Fitting a nanobody to the helical surface of an HPt domain

A helical protein surface poses an awkward chemical problem. Hydrocarbon side chains lie among acids, amides and amines, so a binder has to cover the greasy patches while replacing the hydrogen bonds that buried polar groups once made with water. The surface here belonged to an HPt domain-containing protein from Phycisphaerales, and the binder was a nanobody. All structures and binding effects were evaluated in silico, and none was measured.

Target sequence: MTYVENYIMDYQPQDILDENIVAELLDVGDAEFLQDLFETYIQDAHEKIDGMTKALATQDANTLGKLAHTFKGASGNIGAIKLSQIAEKLQHMGHQDQLEGVEAVVADLIELYQLVEQAMKVKMQELQ

Starting nanobody: QVQLVESGGGLVQAGGSLRLSCAASGSISSFNIFGWYRQAPGKERELVAAIARRGWSIYADSVKGRFTISRDNAKNTVYLQMNSLKPEDTAVYYCNFGRFKIGTVGATYTDYWGKGTPVTVSS

Modelled complex:
Amino acid sequence: MTYVENYIMDYQPQDILDENIVAELLDVGDAEFLQDLFETYIQDAHEKIDGMTKALATQDANTLGKLAHTFKGASGNIGAIKLSQIAEKLQHMGHQDQLEGVEAVVADLIELYQLVEQAMKVKMQELQ
Amino acid sequence: QVQLVESGGGLVQAGGSLRLSCAASGSISSFNIFGWYRQAPGKERELVAAIARRGWSIYADSVKGRFTISRDNAKNTVYLQMNSLKPEDTAVYYCNFGRFKIGTVGATYTDYWGKGTPVTVSS
């Protein structure tokens, strides 16, 4: 019973948003840079999720793999390591033209992305 | 369309507790996240806590250890247990329900907001 198991769940740093990567981004840029980066990532993520679901609906494994590859890279760069790992799995499934089970992986990606987005909002609030 | 009905706010002394509830009805998809936001007078609305369908949650640093978010998926209801309340927790609390609706033409994100429930914490 997964939803009951996580009624009381604090943020798991490495699964949602990696603190070390975010700190490195703040060291390279500043708070305004990080906020702009996160806002840009969120807009792009919504487009990628839309594109991946369209590719899945038309059984376009090549497009799914390409979008997942880009999403993997972007997610890793902002510290969403687990999300990047799910996107990597999708990239490989699309590259191998294996769409069996892809719907479940896309579902996991969307759910984790929604939590990543909320974690990013919390971080942006802290920088204001 | 999704409708949100909040309850549980009120006046409480510092150190006290309140439990907020928010029930969602209408077109509930499988890809959703509940959030609690708050807005104090003269301040911007801020995220307090959010919880995914499988129960994974996050909290603002200012409420960690004092507030607990939970959800009952059978009732499409989210809760915020607020303990050890401080005067700086005084705000209007808003329920947020965000979702991706997946169709043959892709994914559309929409979020919905409750009307808000006031919480006042007196010293």

Residues are numbered sequentially along each chain, without an antibody numbering scheme. In the starting model, the binder's CDR1 lay against target Ala107, Ile110 and the stretch from Gln114 to Gln118. CDR2 met target Glu111 and Leu115, CDR3 reached the helix carrying target His46 to Thr53, and the framework covered target Gln118 to Gln125. Each trial made one or more swaps in the incumbent, the best design up to that point.

The first trial was F31L/N32L, and its predicted affinity fell far below that of the starting design. In CDR1, Phe31 had rested on target Ala107 and Ile110, while Asn32 only grazed target Gln114. The variant could not be docked reliably. Losing the broad ring or the polar amide might have been responsible, but the paired swaps did not separate these possibilities.

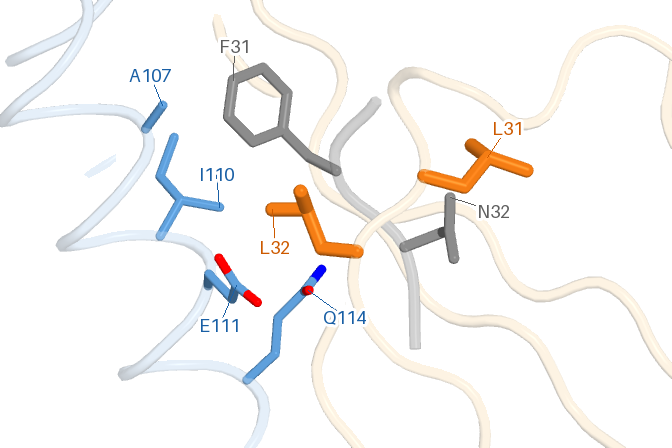
F31L/N32L is shown near target Ala107, Ile110 and Gln114, with old side chains in gray, new ones in orange and target residues in blue. Throughout, dashed lines are the polar contacts of just the one model drawn; the text counts only contacts that most of the models share.

Taken on its own, W56Y appeared to favor binding in the model, and it became the incumbent. Trp56 of CDR2 had lain against target Leu112 and Leu115. The tyrosine kept Leu115 and exchanged Leu112 for target Tyr11 and Ile16, suggesting that the narrower ring fitted better between the helix and the target's N-terminal segment. Binder Asn32, Arg53 and Arg54 also gained contacts, with target Gln114, Glu111 and Met9 respectively, while Phe31 lost its own.

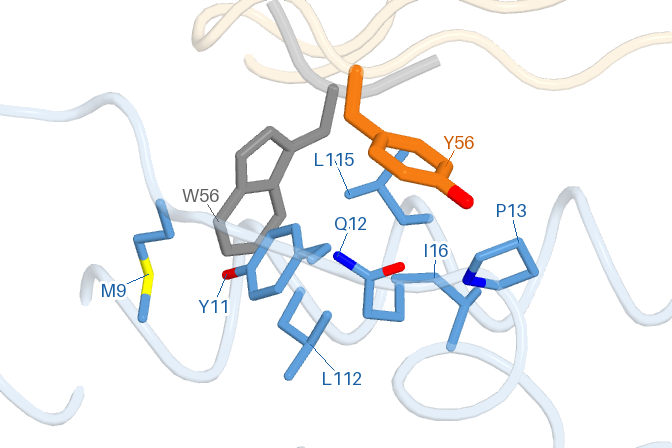
W56Y is shown with target Tyr11, Ile16, Leu112 and Leu115.

Predicted binding by the I33N/I102G/Y109H variant trailed that of the incumbent by a wide margin. Ile33 of CDR1 had leaned on target Gln114 and Gln118. In CDR3, Ile102 had brushed target Ile110, and Tyr109 had covered target His46. All three swaps removed nonpolar surface, and no dependable complex emerged, although the loss could not be assigned to any one of them.

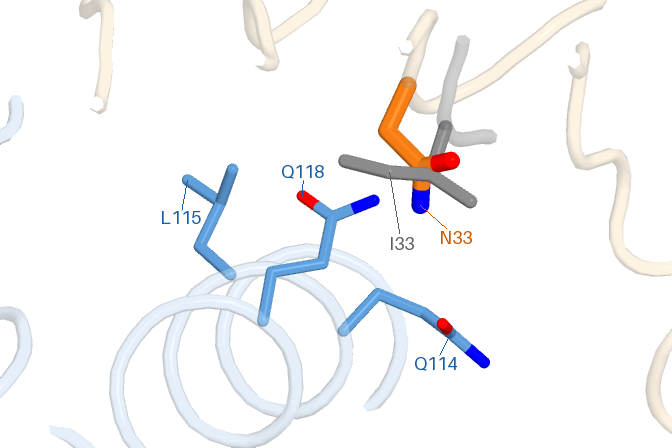
I33N is shown with target Gln114, Leu115 and Gln118.

The modelled interaction of the Y109A variant lost a great deal of strength against the incumbent. Where the binder's tyrosine had lain against target His46, alanine's methyl group hardly reached it. Because this swap came alone, it showed that Tyr109 mattered more than its modest footprint implied, perhaps by bracing CDR3 as well as covering the histidine.

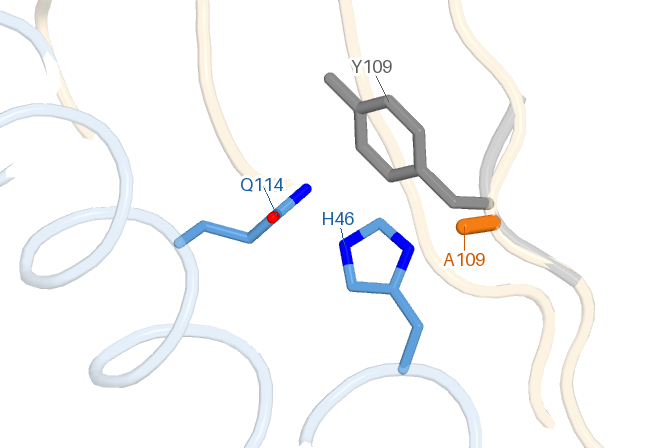
Y109A is shown with target His46 and Gln114.

With Y56L/R99L/A107T, the binder was predicted to grip the target about as well as before, and the incumbent stayed. Leu56 kept the tyrosine's partners and added target Pro13, so an aliphatic group could evidently fill that patch. Position 99 in CDR3 remained at the fringe of target Gln114. Binder Thr107 kept the backbone hydrogen bond to target Asp50 and bonded to target Thr53 through its side chain instead of its backbone. Elsewhere, binder Phe31 regained its contacts while Arg53 lost its salt bridge to target Glu111, so gains and losses may have cancelled.

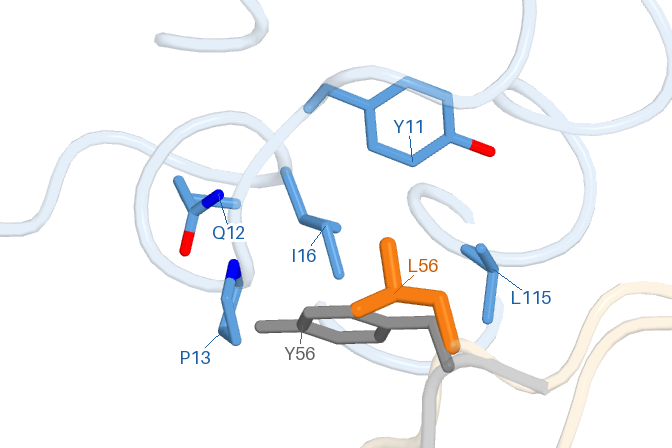
Y56L is shown with target Tyr11, Pro13, Ile16 and Leu115.

For Y109I, the computed affinity showed a steep decline from the incumbent. With the ring beside target His46 replaced by a branched aliphatic group, the binder found no convincing placement. Together with the alanine result, this suggested that hydrophobicity was not enough, and that tyrosine's flat shape, reach or hydroxyl was needed.

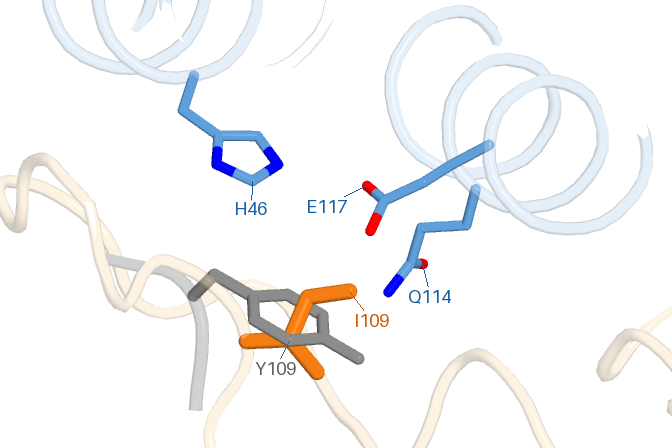
Y109I is shown with target His46, Gln114 and Glu117.

Taken as a pair, I33W/F100W appeared to disfavor binding strongly in the prediction. Phe100 of CDR3 had sat between two helices, among target His46, Ile49, Ile110, Tyr113 and Gln114, with Ile33 on the other side of that glutamine. The model could not settle on a complex. Crowding by one or both indoles was a plausible cause.

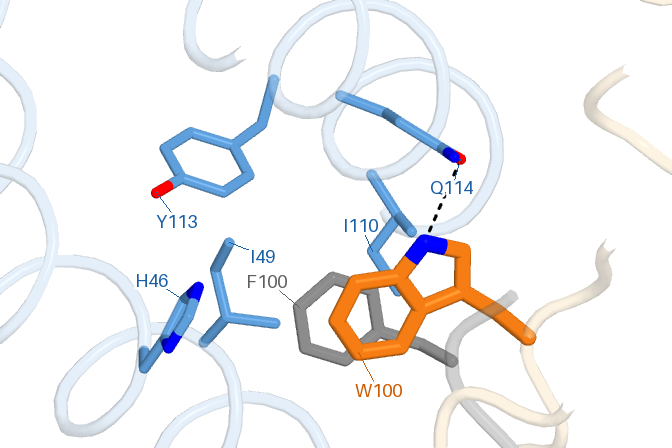
F100W is shown with target His46, Ile49, Ile110, Tyr113 and Gln114.

Binding by the R54P/Y56D/Y109L variant was predicted to fall far short of the incumbent's, and its placement was uncertain. Arg54 of CDR2 had formed salt bridges with target Asp108 and Glu111 and a backbone hydrogen bond to Glu111. Proline has neither the charge nor a backbone NH. Asp56 brought a charge to a largely nonpolar patch, and Leu109 removed the ring beside target His46. Any of these could have been costly.

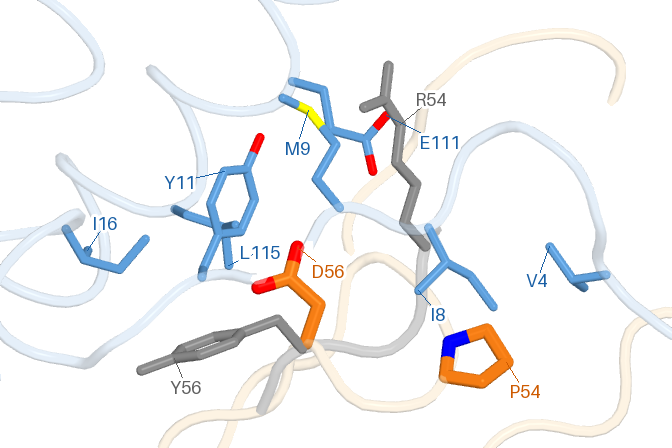
R54P/Y56D is shown with target Met9, Tyr11, Ile16, Glu111 and Leu115, the variant laid onto the earlier design's pose.

The modelled interaction of the R99L/V105T/A107S variant kept roughly the strength of the incumbent, and these CDR3 swaps were not retained. Position 99 still only skimmed target Gln114, as position 105 did target Asp50 and Lys54. Binder Ser107 preserved the backbone bonds to target Asp50 and Thr53 and added a bond to the Asp50 backbone. That brought no net benefit, possibly because binder Asn32, Arg53 and Arg54 lost contacts at the same time.

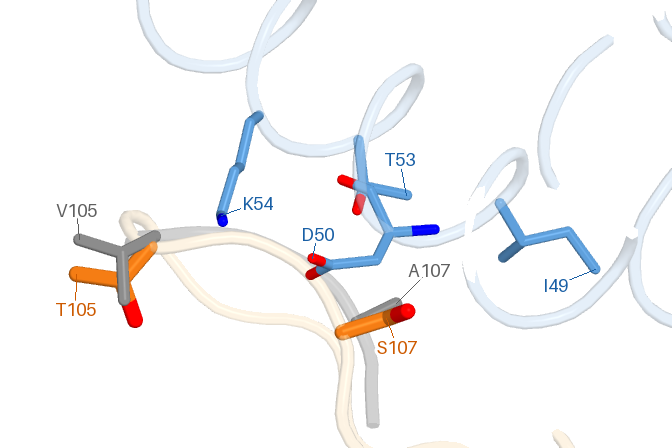
A107S and V105T are shown with target Asp50, Thr53 and Lys54.

With F100Y/Y109S, the binder was expected to grip the target far worse, and no trustworthy complex was obtained. Both original rings had touched target His46. One gained a hydroxyl and the other was cut back to serine. Since removing Tyr109 had already been damaging alone, this trial said little about tyrosine at binder position 100.

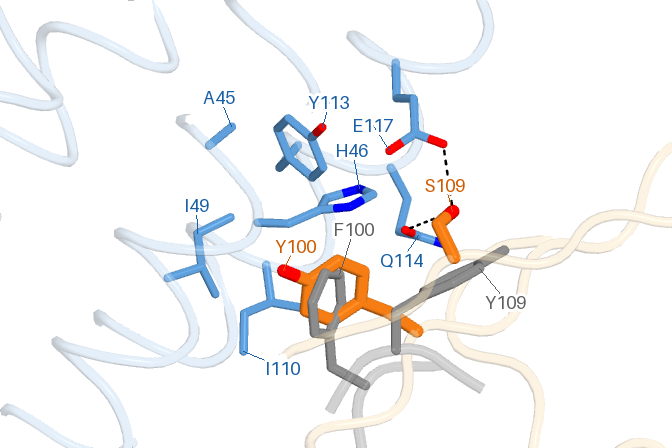
F100Y/Y109S is shown with target His46, Ile49, Ile110, Tyr113 and Gln114.

For G106Y, the predicted affinity dropped sharply from that of the incumbent. Gly106 of CDR3 had passed close to target Asp50, Thr53 and Lys54. The tyrosine found no lasting partner, the binder moved on the target, and neighboring binder Ala107 lost its backbone bond to Asp50. Glycine probably allowed a close approach or a backbone turn that a bulky residue could not.

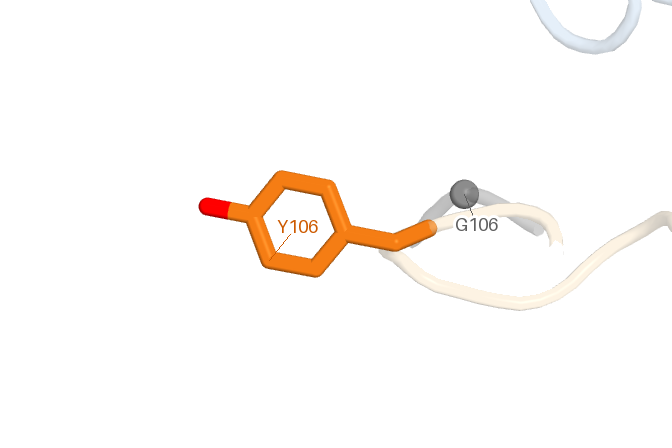
G106Y is shown with the old binder laid onto the new pose, and no target residue is near enough to be drawn.

Taken together, N32R/Y56H appeared highly unfavorable to modelled binding. Asn32 had rested against target Gln114, and Tyr56 against target Tyr11, Ile16 and Leu115. The variant had no well-defined docking position. A long cation in CDR1 or a smaller, more polar ring in the greasy patch could each explain this.

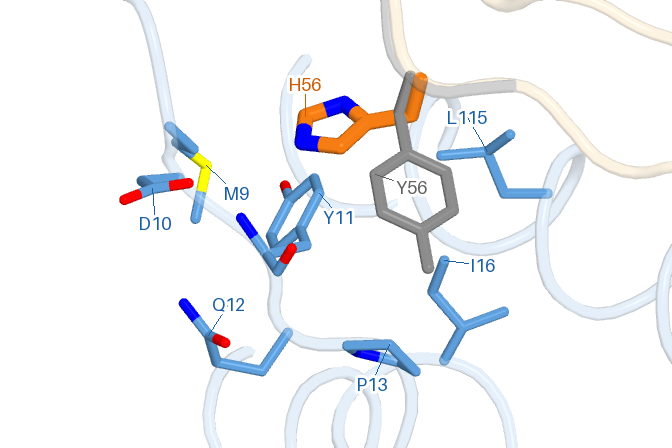
Y56H is shown with target Tyr11, Ile16 and Leu115.

Predicted binding by the A52S/G103T variant surpassed that of the incumbent, and both swaps were carried forward. Ala52 of CDR2 had touched target Leu115. Serine kept that contact and also reached target Glu111 with a hydrogen bond, although binder Arg53 lost its salt bridge to the same acid. Position 103 in CDR3 made no persistent contact before or after. The new hydroxyl bond was the more visible explanation, but an effect of Thr103 on loop shape could not be excluded.

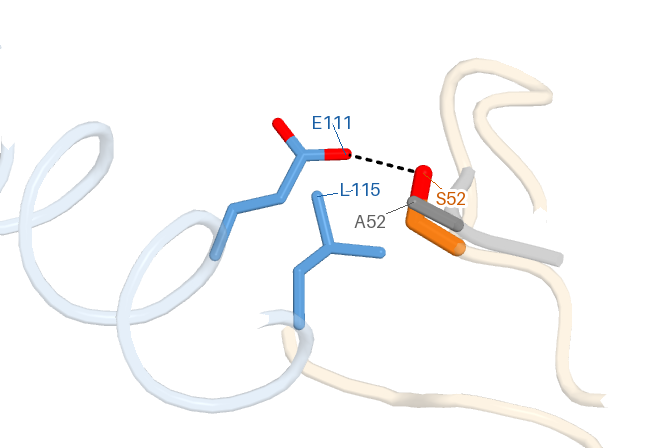
A52S is shown with target Glu111 and Leu115.

The modelled interaction of the R54S/F100Y/T104S variant gained strength over the incumbent, which it replaced. Ser54 gave up arginine's salt bridges to target Asp10, Asp108 and Glu111. It kept the backbone bond to Glu111, added a side-chain hydrogen bond there and nestled against target Met9. Binder Tyr56 now also reached target Ile8 and Met9.

In CDR3, Tyr100 hydrogen-bonded to target His46 and stayed against target Ile49, Ile110 and Gln114, though no longer Tyr113. Position 104 remained marginal, near target Ala57. No swap could be credited separately, but the arginine's salt bridges were evidently dispensable in this combination.

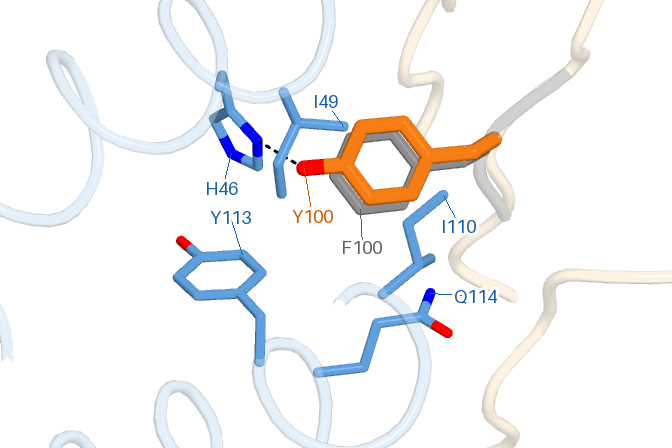
F100Y is shown with target His46, Ile49, Ile110, Tyr113 and Gln114.

With S54V, the binder was predicted to grip the target much less well. Valine lost serine's bonds to target Glu111 and its contact with Met9, and merely brushed target Val4 and Ile8. Binder Ser52 also let go of Glu111, and Tyr56 lost a hydrogen bond to the backbone of target Tyr11. A branched, nonpolar group at position 54 seemed to disturb the surrounding CDR2 network, whereas both arginine and serine could engage the acid.

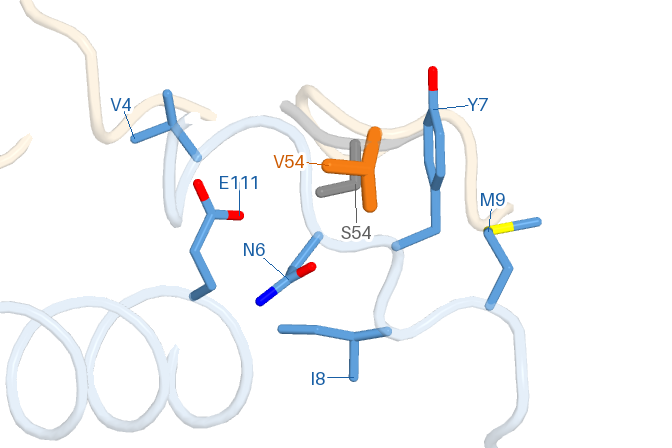
S54V is shown with target Val4, Ile8, Met9 and Glu111.

For N32Q/V105D, the computed affinity showed no real departure from the incumbent, which was kept. Asn32 had by now only grazed target Gln114, and the longer glutamine hydrogen-bonded to it and touched target Ile110. Asp105, like the valine, stayed at the margin of target Asp50 and Lys54. Binder Tyr56 lost its bond to the target Tyr11 backbone, which may have offset the added contacts.

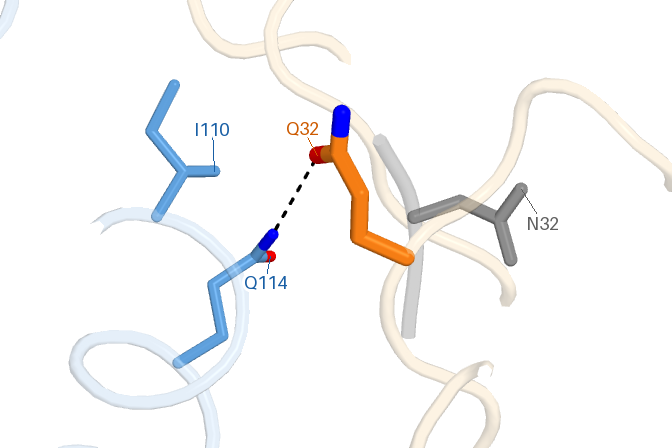
N32Q is shown with target Ile110 and Gln114.

The best design overall therefore carried A52S/R54S/W56Y/F100Y/G103T/T104S. It had a confidently modelled interface and was predicted to bind far better than the starting nanobody.

Final nanobody: QVQLVESGGGLVQAGGSLRLSCAASGSISSFNIFGWYRQAPGKERELVAAISRSGYSIYADSVKGRFTISRDNAKNTVYLQMNSLKPEDTAVYYCNFGRYKITSVGATYTDYWGKGTPVTVSS

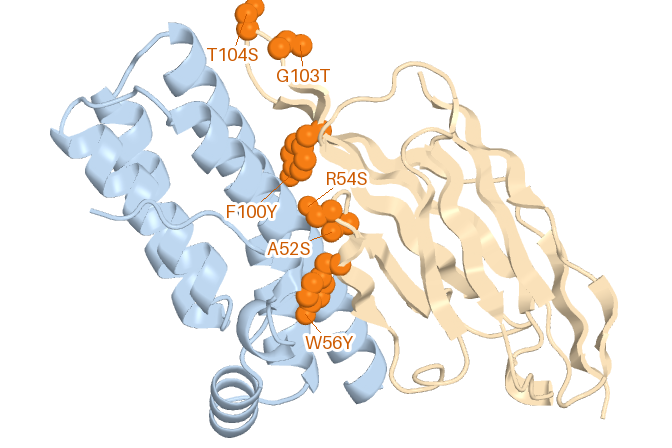
The final complex is shown with the target in pale blue, the binder in pale orange and the side chains that differ from the start as orange spheres.

In CDR2, the predictions favored small hydroxyl side chains at binder positions 52 and 54, both bonding to target Glu111. At position 56 they favored tyrosine over tryptophan for the patch formed by target Ile8, Met9, Tyr11, Ile16 and Leu115, with leucine tolerated in one combination. In CDR3 they favored Tyr109 against target His46, a phenylalanine-sized ring at position 100 with tyrosine in the best design, and Gly106 beside a small residue at 107 whose backbone could bond to target Asp50 and Thr53. Binder Phe31, Ile33 and the framework around Leu47 completed the interface, though none was tested alone, while peripheral positions 99 and 105 accepted the changes tried.

The clearest things to avoid, according to the predictions, were replacing binder Tyr109, adding bulk at 106 and putting valine at 54. Tryptophan at 33 or 100, and aspartate or histidine at 56, remained suspect on the weaker evidence of combined swaps.